Side-chain replacements in a minibinder against the RCK domain of TrkA

The target, the N-terminal RCK domain of the potassium uptake protein TrkA from Azorhizobium caulinodans: AKRIIIGGGGNIGLYVAQELEKRNAAARIKVVESNRERAQAIAEGLSRSVVLHGDSLAREILDEAGVADSDTMIALTNDDRVNILSCLLAKQLGAQRILALVNEQGYAGFAHGLGIDAYV

The starting minibinder, 83 residues long: NGLKVEYHIIMLDSDGNVVEEIRGPISEEELLRAFKDDERFRRIVREVFRNMKEPVAILILIVKGVPEKKEVQAVFDILKAMN

We can divide the site into three parts. In the middle, the binder's third strand pairs with the target's backbone from I98 to E104. On one side, the binder's first two helices and first two strands cover a largely nonpolar surface that includes target L85, L88, L89, F110 and L114. On the other, its third helix lies along target I12, Y15, L20 and R23.

Every structure and outcome here is a computational prediction, not an assay measurement. We compare each variant with the reference, meaning the best design so far. Replacements are always in the binder, and target residues are identified as such.

We begin with V5→W + V48→W, which ranks far lower than the starting design. Both valines, in the first strand and second helix respectively, rest against target L88, and V48 also meets target L89. The variant cannot be placed reliably on the target, so we have no new contacts to read. Two bulky indole rings may simply overcrowd this spot.

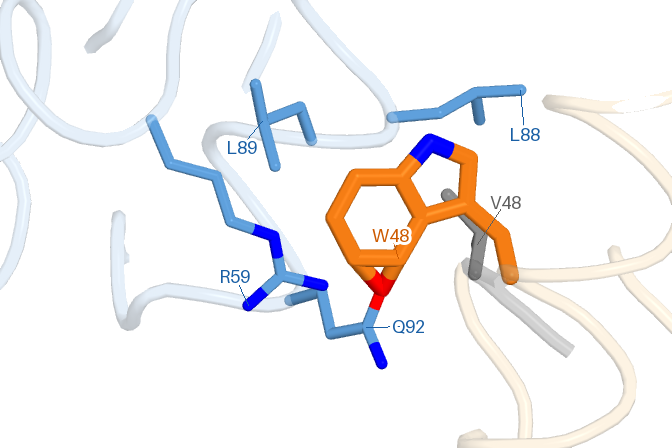
V48→W near target R59, L88, L89 and Q92, with the old side chain gray, the new one orange and target residues blue. Each close-up shows one of several predicted models, with close polar atoms joined by dashes; the text goes by what most predictions agree on, which may be fewer bonds.

A34→S + V45→M + I60→M is expected to reduce affinity greatly. In the first helix, serine only grazes target F110, where alanine sits snugly. M45 in the second helix reaches target L85 and L88, while position 60 in the pairing strand trades target V102 for I84. Added polarity or crowding by the methionines could be responsible, but we cannot separate them.

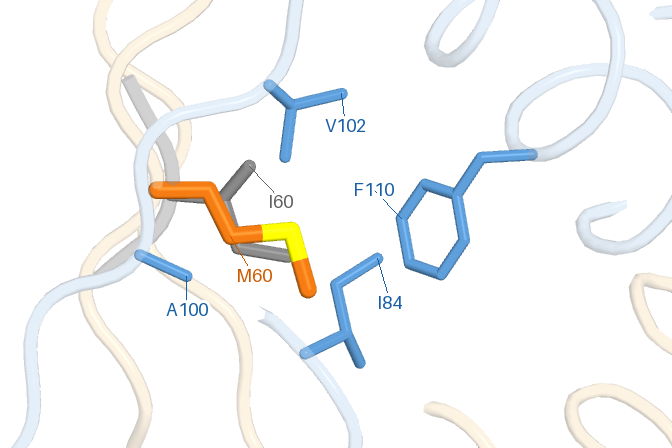
I60→M with target I84, A100, V102 and F110.

With V48→L + K64→N, predicted binding is essentially unchanged. Leucine keeps the contacts with target L88 and L89 and adds target Q92, including a backbone hydrogen bond. In the loop after the pairing strand, asparagine lies against target E104 as lysine does. Position 48 apparently has room for a slightly larger aliphatic group.

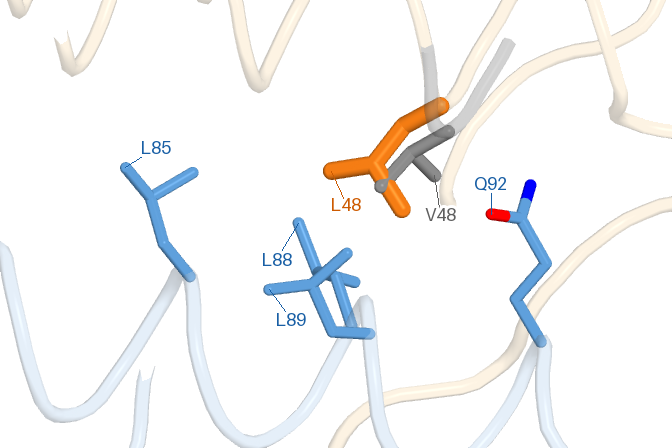
V48→L beside target L85, L88, L89 and Q92.

V56→I + I62→V comes out slightly ahead in the prediction and becomes the reference. Both replacements lie in the pairing strand. Position 56 still leans on target K91, while the shorter V62 keeps target Y107 and gives up target V102. Elsewhere, I58 gains target L88 and F76 gains target V16, so a small shift in fit may account for the edge.

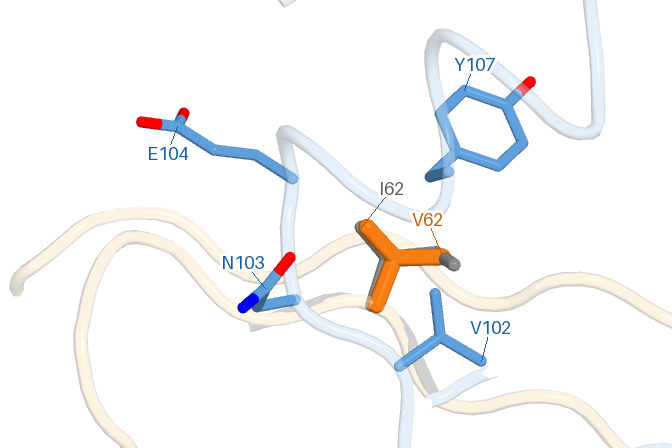
I62→V with target V102, N103, E104 and Y107.

L31→M + F41→G ranks level with the new reference and is set aside. Methionine in the first helix keeps target F110 and adds target L88. In the second helix, F41 covers target L57, R81, V82 and L85, whereas glycine hardly reaches the last of these. F35 picks up target I84 and F110, which may offset the missing ring.

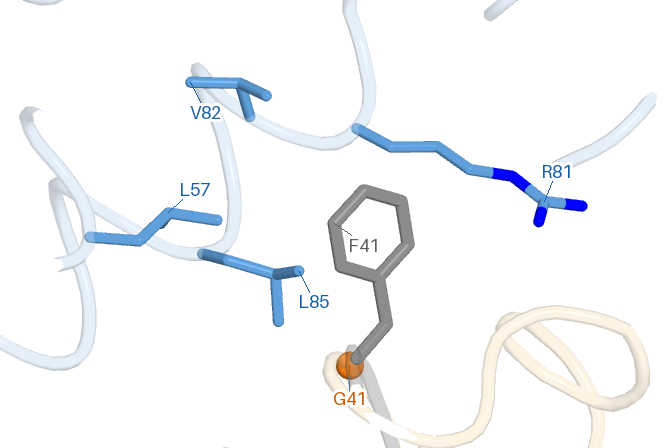
F41→G among target L57, R81, V82 and L85.

E20→V + F35→V + A57→F is computed to be neutral. V20 gives the second strand a new contact with target V120, and V35 in the first helix stays against target R81 and L85. At 57, phenylalanine only brushes target I98, just as alanine does. A bigger hydrophobic group does not necessarily make more interface.

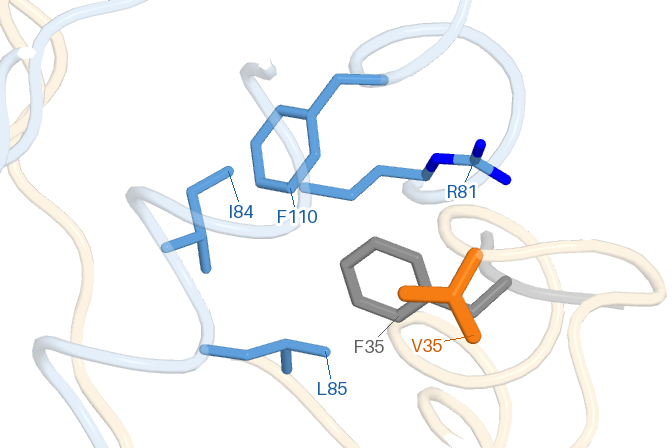
F35→V near target R81, I84, L85 and F110.

For F41→A + L59→I + K64→G, expected affinity stays about the same. Of the ring's partners, A41 retains only target L85, and G64 nearly loses touch with target E104. I59 preserves the hydrogen bonds to target I98 and A100. These are made between backbones, which probably explains why they survive a change of side chain.

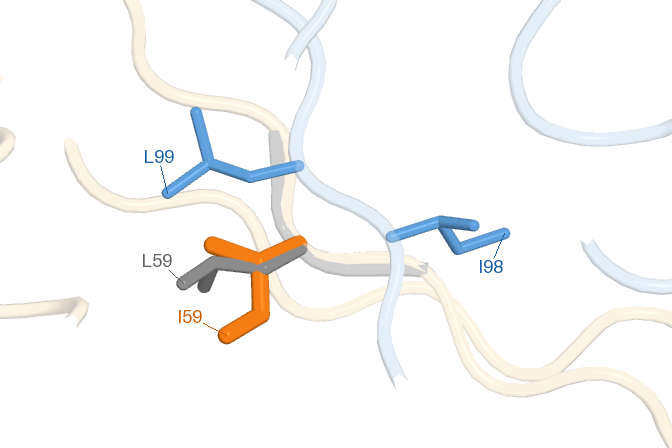
L59→I beside target I98 and L99.

D38→W + G65→L + V72→F leaves the ranking about where it is. The enlarged loop residues W38 and L65 now press on target R81 and N103, respectively, and F72 in the third helix touches target I12 as well as Y15. Meanwhile, I26 and A34 lose target F110, so gains and losses may cancel.

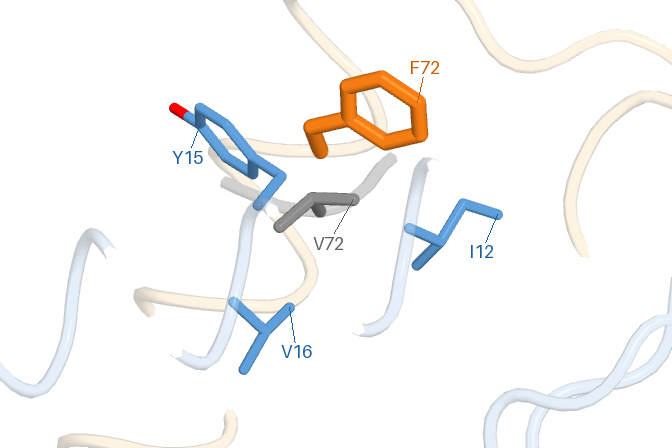
V72→F with target I12, Y15 and V16.

Predicted binding also holds steady with L59→T + V63→S + L79→V. Both polar strand residues maintain the backbone pairing. Serine gives up packing against target L101 and N103 but adds a hydrogen bond to the backbone of target V102. In the third helix, V79 keeps target I74 and loses target L99. These two strand positions seem to accept small polar groups.

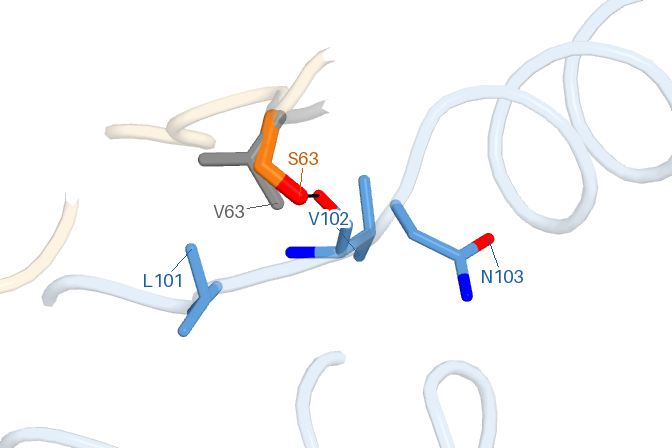
V63→S alongside target L101, V102 and N103.

I56→P + I58→L + K64→D comes out even in the prediction. Proline still meets target K91, and L58 keeps target I98 while exchanging target I84 and L88 for C87. Aspartate puts a negative charge close to target E104. We would expect repulsion there, but a regained salt bridge between D38 and target R81 may mask it.

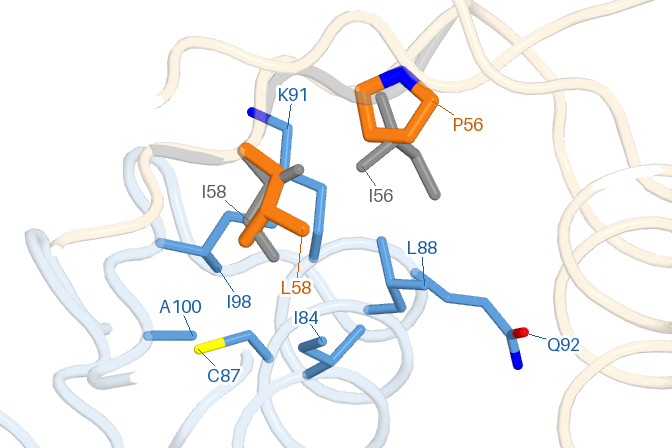
I58→L and I56→P with target I84, C87, L88, K91, Q92, I98 and A100.

I26→F + V48→H + F76→P is computed to be strongly unfavorable. In the second strand, position 26 swaps target F110 for I116. Histidine hydrogen-bonds to target Q92 but loses target L89. In the third helix, F76 spans target V16, E19, L20 and R23, and proline keeps only the last. Proline also lacks the amide hydrogen that helical bonding uses, so there are several plausible causes.

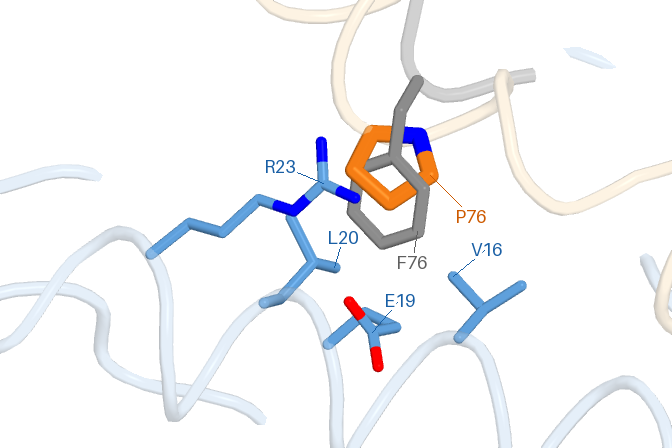
F76→P facing target V16, E19, L20 and R23.

With V48→N + F76→T, predicted binding is sharply reduced. Asparagine forms hydrogen bonds with target R59 and Q92 but leaves target L88, and threonine reaches only target R23. No proline is introduced this time, which suggests that lost nonpolar packing at one or both positions is costly, and that new hydrogen bonds do not repay it.

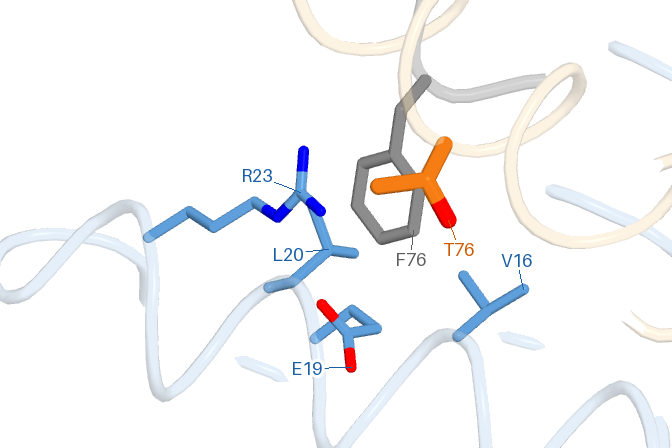
F76→T with target V16, E19, L20 and R23.

V48→A + K69→E falls far behind in the prediction. Alanine loses target L88 and scarcely reaches target L89. In the third helix, glutamate hydrogen-bonds to target Y15, where lysine lies against the ring. Given the earlier variants at 48, an underfilled hydrophobic contact is the likelier cause, although this pair does not isolate it.

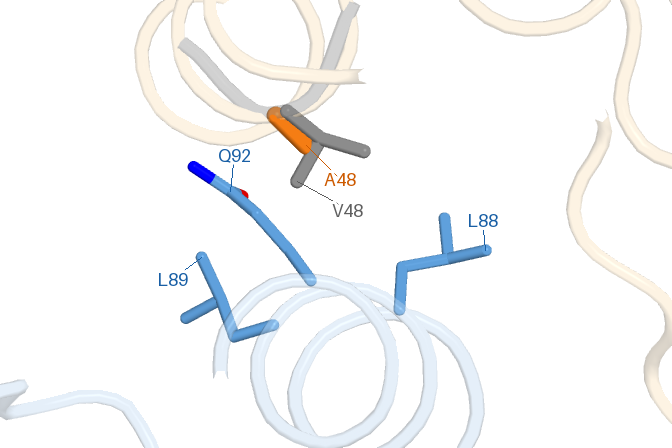
V48→A near target L88, L89 and Q92.

L31→M + I58→L + L59→T is expected to enhance affinity, and all three replacements join the reference. Position 31 moves from target F110 to L88, L58 retains only target I98, and T59 preserves the strand pairing. Farther away, G65 gains a backbone hydrogen bond to target N103, and the third helix adds contacts with target V16 and E19. Each replacement has already appeared in a neutral variant, so the benefit may depend on the combination. The local contacts alone do not explain it.

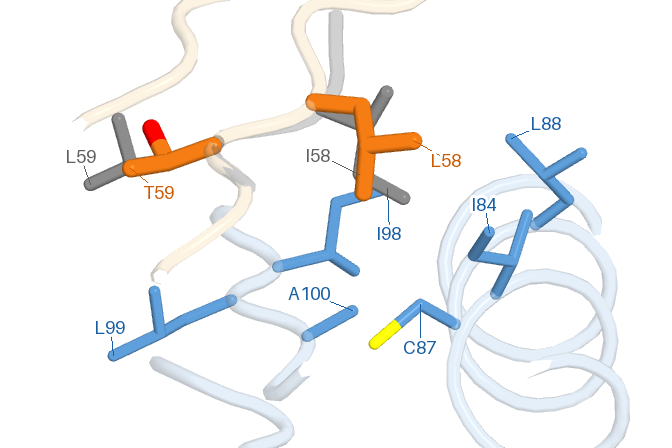
I58→L and L59→T with target I84, C87, L88, I98, L99 and A100.

Against this reference, M11→K + F41→G + K69→E ranks about the same. Lysine in the first strand takes over methionine's contact with target Y107, presumably through its hydrocarbon stem. Glycine again sheds nearly all the packing at 41. E69 stays against target Y15, and its tolerance here strengthens the suspicion that V48→A drives the earlier drop.

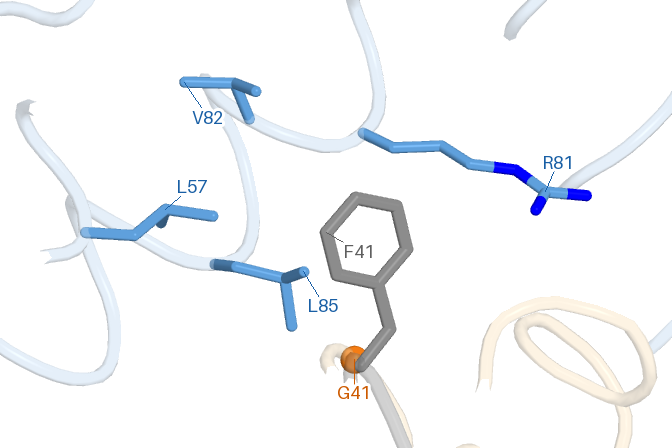
F41→G beside target L57, R81, V82 and L85.

Y7→F + Q73→E makes no appreciable difference to predicted binding. Without its hydroxyl, the first-strand ring shifts from target I116 to F110. In the third helix, glutamate turns a hydrogen bond with target R23 into a salt bridge. Charged groups pay a price for leaving water, which may be why the new pair brings no advantage.

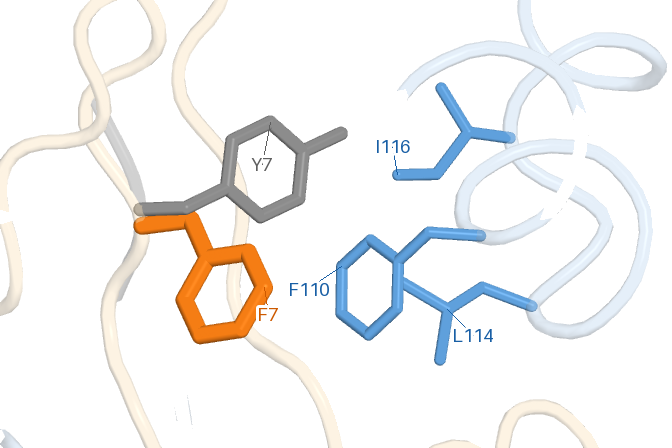
Y7→F among target F110, L114 and I116.

A34→V + A57→P + E71→I ranks higher and is carried forward. Valine keeps target F110 and adds target G113, where the absence of a side chain leaves room. Proline makes only glancing contact with target K91 and I98. In the third helix, E71 hardly meets target I12, whereas isoleucine settles against target I12 and L101. Better nonpolar coverage on both flanks is a reasonable explanation, though no single replacement can take the credit.

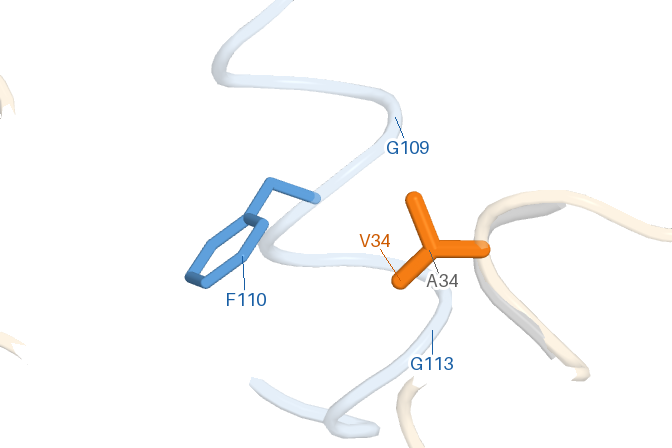
A34→V with target G109, F110 and G113.

That variant is the best overall and ranks far above the start, with a confidently predicted interface. It carries L31→M + A34→V + V56→I + A57→P + I58→L + L59→T + I62→V + E71→I.

Its sequence: NGLKVEYHIIMLDSDGNVVEEIRGPISEEEMLRVFKDDERFRRIVREVFRNMKEPIPLTILVVKGVPEKKIVQAVFDILKAMN

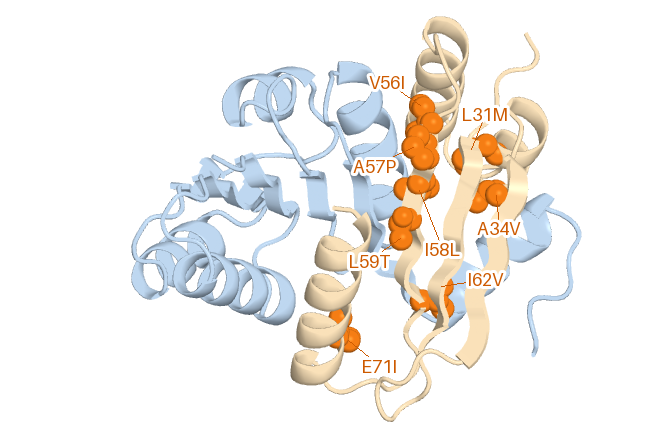
The whole final complex, with the target pale blue, the binder pale orange and side chains that differ from the start as orange spheres.

So what does this target want from a binder? The predictions favor a central strand whose backbone, at binder positions 59, 61 and 63, pairs with target I98 through E104. Leucine, isoleucine and threonine all preserve that pairing at 59. Around the strand, they favor nonpolar side chains of fitting size: valine or leucine at 48 against target L88, isoleucine at 60 and a small hydrophobic residue at 34 against target F110, and isoleucine at 71 against target I12 and L101. Phenylalanine at 76 also looks worth keeping, although it is only ever replaced together with V48.

The predictions argue against a tiny, polar or very bulky residue at 48, against proline or threonine at 76, and against combining serine at 34 with methionines at 45 and 60. Positions 41 and 64 appear permissive. Extra bulk or an extra salt bridge need not improve predicted binding, so the priority is to keep the strand paired and the hydrophobic surfaces on either side closely covered.